Student: The target is the N-terminal domain-containing DnaJ-related protein from Oceanospirillaceae.

Target sequence: MINPLLPEVLRYLRAHADESMTEYDLMQGLQRRHLFDDIDGNGLLALFRKHFLIMNALYDLQEVLWEEEHRVLDISPLHIELHADRTAGGDAGPDWYPELSEYYLDWRWFETTTEADVQDLMAGFWQRLKNTSTH

Starting minibinder: MTPLERKRESRKSKDDKEILKALLEYLEEEFRKSRDFQALLELEMLYFATIVAYEEGNELFTKIIIKGFYAVFGN

Tutor: All structures here, and all verdicts on binding, come from computation rather than measurement.

Student: What do the binder edits R35F and E42W do?

Tutor: Predicted binding is greatly reduced. Binder Arg35 and Glu42 form salt bridges with target Glu99 and Arg128, respectively, which aromatic rings cannot replace. The variant cannot be placed reliably on the target, so its contacts are unknown and neither edit can be singled out.

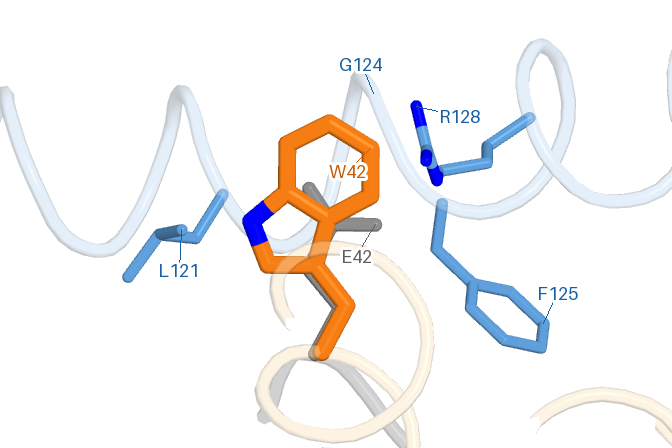
E42W beside target Leu121, Phe125 and Arg128, with the old side chain gray, the new one orange and target residues blue. The close-ups each come from a single predicted structure, whose polar contacts are dashed; the discussion ignores those that don't recur across predictions.

Student: What about L46V?

Tutor: The modelled interface improves greatly, making this variant the incumbent, the best so far. Valine keeps leucine's contacts with target Phe125 and Trp126 and adds Met122. A smaller hydrophobic side chain may let the helix settle better against this patch.

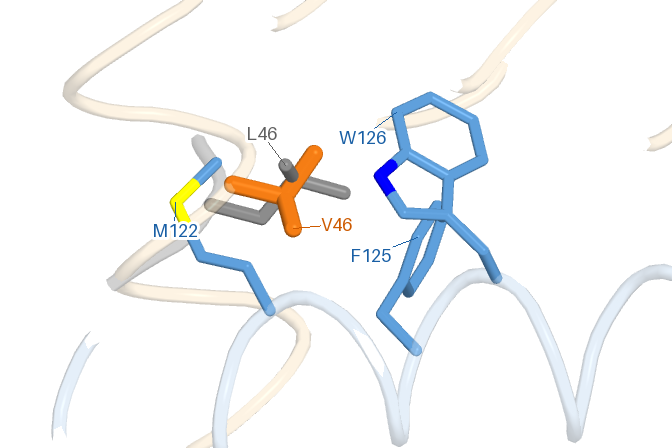
L46V with target Met122, Phe125 and Trp126.

Student: And V46A with I51K, on that incumbent?

Tutor: It ranks about the same, so neither edit is kept. Alanine retains target Met122 and Phe125 but loses Trp126, while lysine lies against target Tyr24 as isoleucine does.

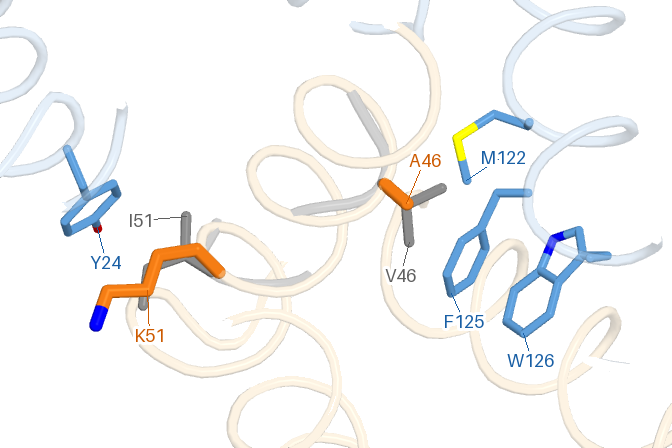
V46A and I51K with target Tyr24, Met122, Phe125 and Trp126.

Student: How do E44Y and F48N fare?

Tutor: They are expected to hurt. Tyrosine trades glutamate's hydrogen bonds to target His51 and Tyr104 for broader packing. Asparagine hydrogen-bonds to target Glu23 and His51 but lacks phenylalanine's contact with Tyr24. Lost hydrophobic bulk at binder position 48 may matter, though the edits are not separated.

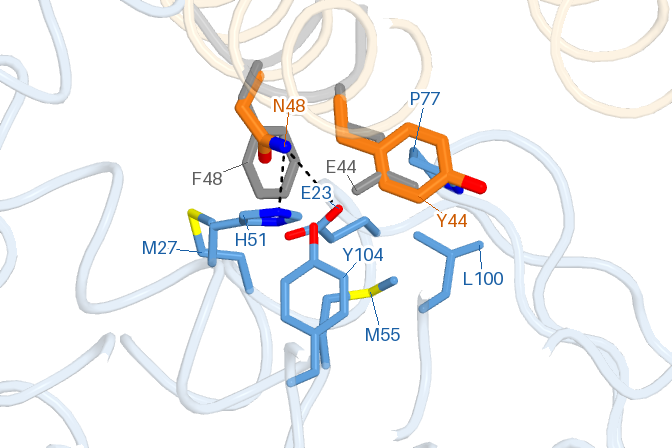
E44Y and F48N with target Glu23, His51 and Tyr104.

Student: What happens with F37L and V72M?

Tutor: Predicted binding is essentially unchanged. Binder Leu37 keeps target Leu100 and Tyr103 but loses Glu99; binder Met72 keeps target Trp126 and Lys130 but loses Leu129. Both remain hydrophobic, which may suffice.

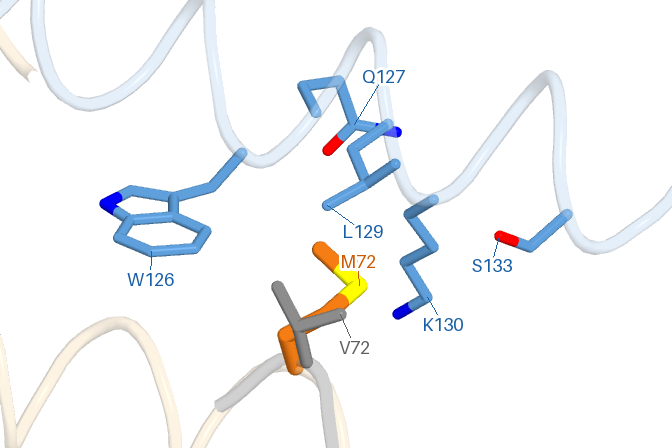
V72M with target Trp126, Leu129 and Lys130.

Student: And reversing a charge with E44R?

Tutor: It ranks level with the incumbent. Arginine gives up the hydrogen bonds to target His51 and Tyr104, yet still touches His51 and Pro77 and reaches Leu100. Those bonds therefore seem dispensable.

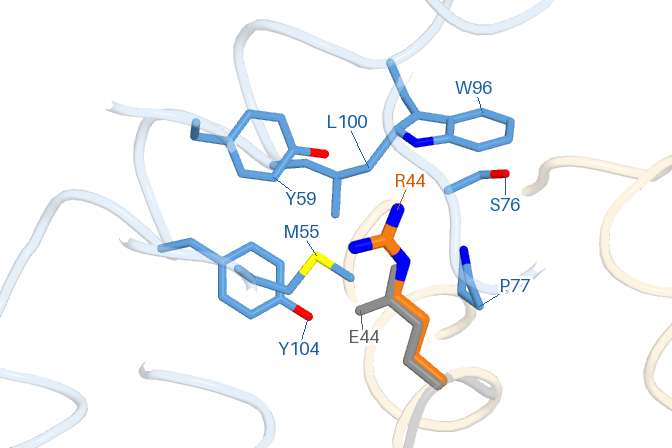
E44R with target Pro77, Leu100 and Tyr104.

Student: What does F61M do?

Tutor: The modelled interface holds steady. Methionine stays against target Gly43 and Leu44, and losing the ring's contact with Leu47 apparently costs little.

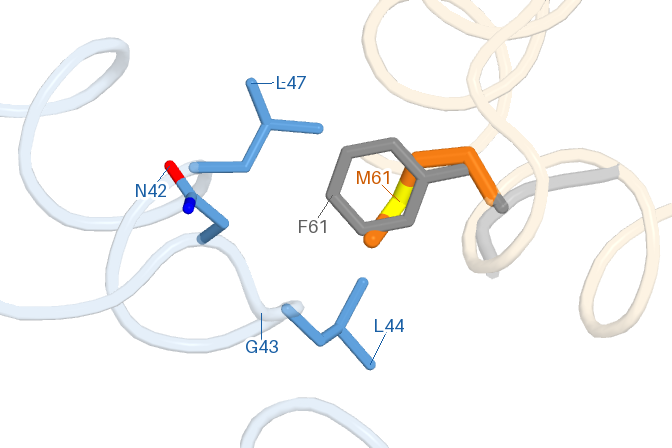
F61M with target Gly43, Leu44 and Leu47.

Student: How about F48G with F61L?

Tutor: The pair is predicted to impair binding. Binder Phe48 meets target Glu23, Tyr24, Leu47 and His51, whereas glycine only grazes Leu47. Binder Leu61 retains just target Leu44. Together, the edits probably leave this surface poorly covered.

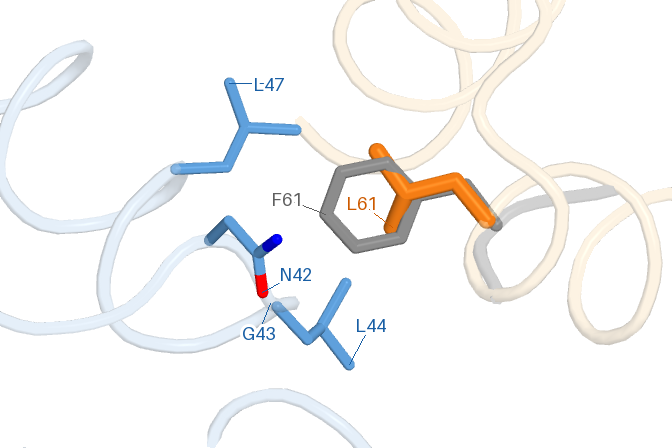
F61L with target Gly43, Leu44 and Leu47.

Student: And F48M with I51K?

Tutor: This variant ranks better and becomes the incumbent. Methionine keeps target Glu23 and exchanges Tyr24, Leu47 and His51 for Met27, while lysine preserves isoleucine's contact with target Tyr24. A flexible hydrophobic chain may suit Met27, and lysine's long stem can rest on a ring, but neither edit is tested alone.

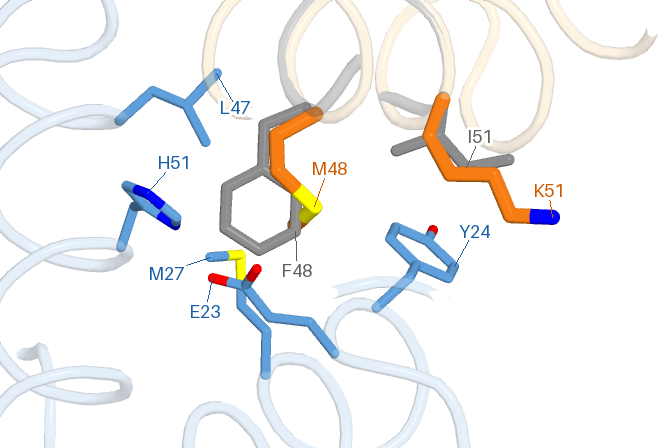
F48M and I51K with target Glu23, Tyr24 and Met27.

Student: What do F37W and I65Y do from there?

Tutor: The modelled interface deteriorates sharply. Binder Trp37 loses phenylalanine's contact with target Tyr103 and the backbone hydrogen bond to Tyr97. Binder Tyr65 touches target Trp126, as isoleucine does. Extra bulk may fit poorly at either site.

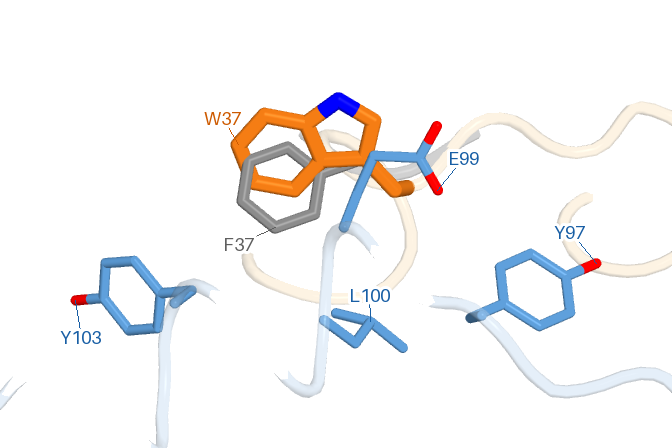
F37W with target Tyr97, Glu99, Leu100 and Tyr103.

Student: What about F37K and L41V?

Tutor: They are expected to make little difference. Lysine loses target Tyr103 but keeps Glu99, Leu100 and the backbone bond to Tyr97. Valine keeps target Tyr103 and swaps Tyr104 for Leu121. Binder position 37 apparently needs no ring.

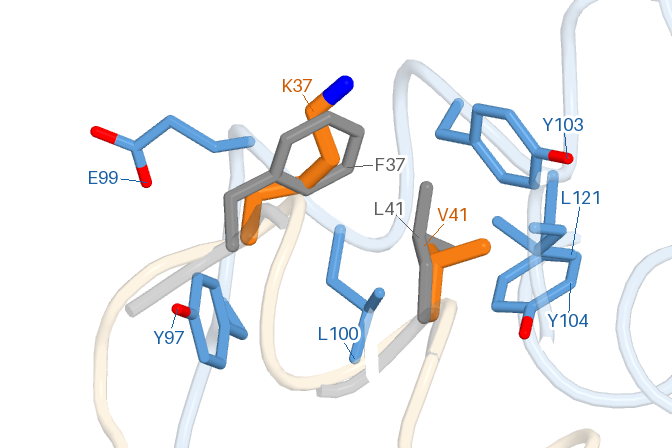
F37K and L41V with target Tyr97, Tyr103, Tyr104 and Leu121.

Student: And E56D?

Tutor: Predicted binding stays about the same. The shorter acid still touches and hydrogen-bonds to target Tyr24, so either length seems to serve. The incumbent retains Glu56.

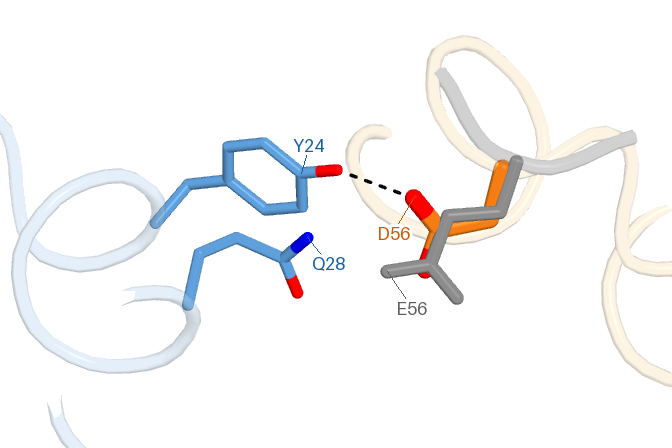
E56D with target Tyr24 and Gln28.

Student: How do F37L and F61L fare together?

Tutor: The ranking hardly moves. Binder Leu37 loses target Tyr103 while keeping the backbone bond to Tyr97, and binder Leu61 loses target Leu47 while keeping Gly43 and Leu44. Leucine seems an adequate substitute for both rings.

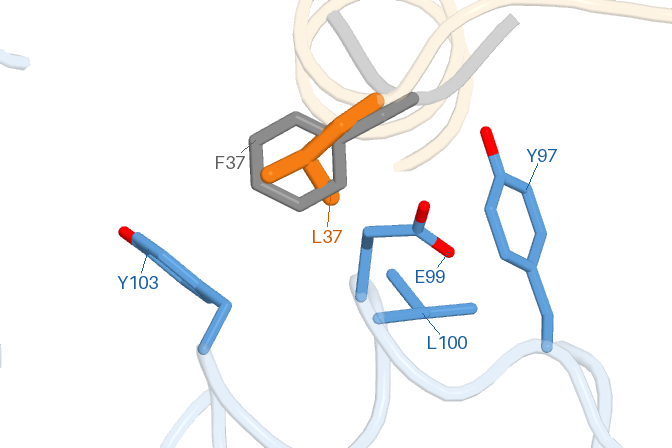
F37L with target Tyr97, Glu99, Leu100 and Tyr103.

Student: What happens with E56P and V72L?

Tutor: Predicted binding is reduced. Proline loses glutamate's hydrogen bond to target Tyr24, makes no lasting contact and may disturb its helix. Leucine keeps target Trp126 but loses Leu129 and Lys130. Either edit could be responsible.

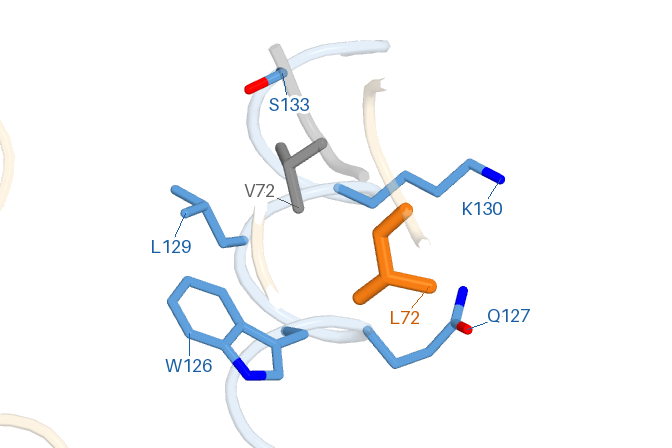
V72L with target Trp126, Leu129 and Lys130.

Student: And K7L with E56D?

Tutor: They are predicted to improve binding, and both enter the incumbent. Binder Lys7 has no stable partner on the target, whereas leucine meets target Leu129. Aspartate preserves the hydrogen bond to target Tyr24. Since E56D alone is neutral, K7L probably supplies the gain through hydrophobic packing. Binder Leu23 and Tyr26 also gain contact with target Phe125.

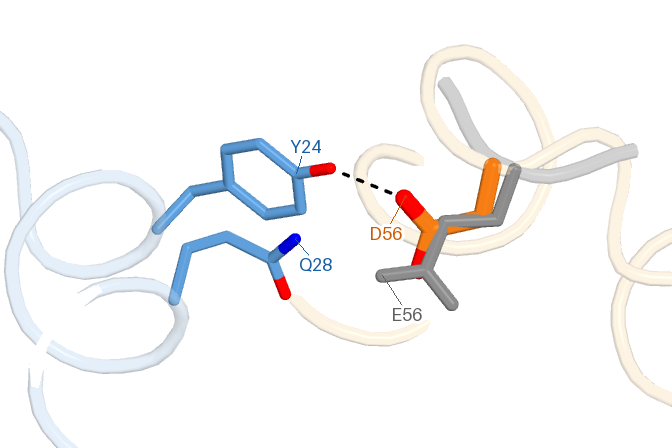
E56D beside target Tyr24 and Gln28.

Student: What about F37Q and I65F?

Tutor: That variant ranks worse. Glutamine loses target Tyr103 and the backbone bond to Tyr97, but hydrogen-bonds to the backbone of Glu99 and Leu100. Binder Phe65 adds target Met122 to Trp126. With such mixed changes, the contacts do not clearly explain the result.

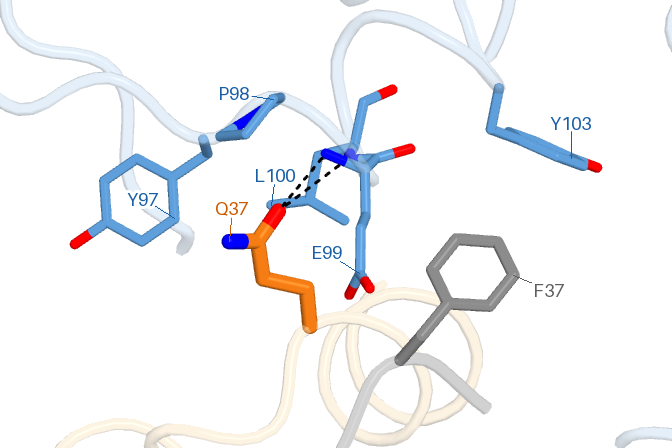
F37Q with target Tyr97, Glu99, Leu100 and Tyr103.

Student: And F31L with F37H?

Tutor: The modelled interface is about as good as before, so the incumbent stays. Binder Leu31 preserves the ring's contacts with target Pro77 and Leu78. Binder His37 retains only target Glu99, suggesting that phenylalanine's other contacts there are not essential.

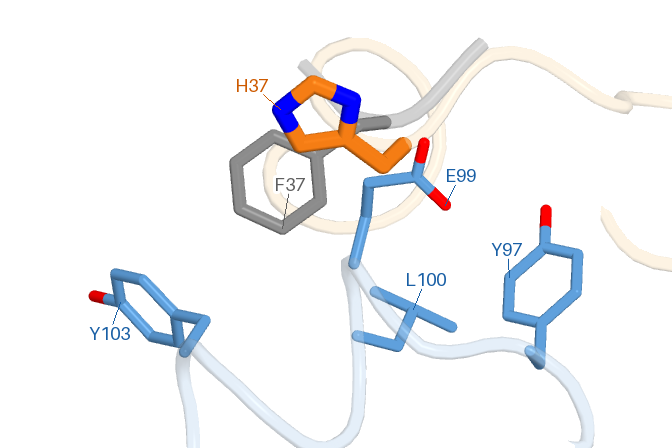
F37H with target Tyr97, Glu99, Leu100 and Tyr103.

Student: Which design ranks best overall?

Tutor: The one carrying K7L, L46V, F48M, I51K and E56D. It ranks far better than the start, and its interface is confidently predicted.

Its sequence: MTPLERLRESRKSKDDKEILKALLEYLEEEFRKSRDFQALLELEMVYMATKVAYEDGNELFTKIIIKGFYAVFGN

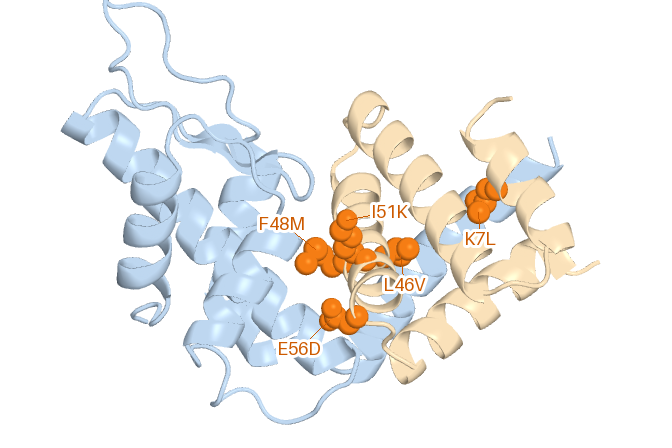
The whole final complex, with the target pale blue, the binder pale orange and side chains that differ from the start as orange spheres.

Student: What does this target want from a binder?

Tutor: The predictions favor hydrophobic coverage of the target helix bearing Met122, Phe125, Trp126 and Leu129. The clearest preference is valine over leucine at binder position 46, followed by leucine at 7. Binder Tyr26, Ile65, Val72 and Phe73 also line that helix, and Glu42 pairs with target Arg128. Binder Met45 sits among target Leu44, Phe48 and Leu121, though no variant tests it.

Elsewhere they favor binder Met48 against target Met27, together with Lys51 and an acid at 56 against target Tyr24. Binder positions 37 and 61 tolerate several substitutions, and 44 accepts either charge.

The warnings all come from paired edits, so individual blame is uncertain. The predictions disfavor aromatics replacing the charges at binder positions 35 and 42, and variants with glycine or asparagine at 48, proline at 56, or an aromatic at 65 alongside tryptophan or glutamine at 37.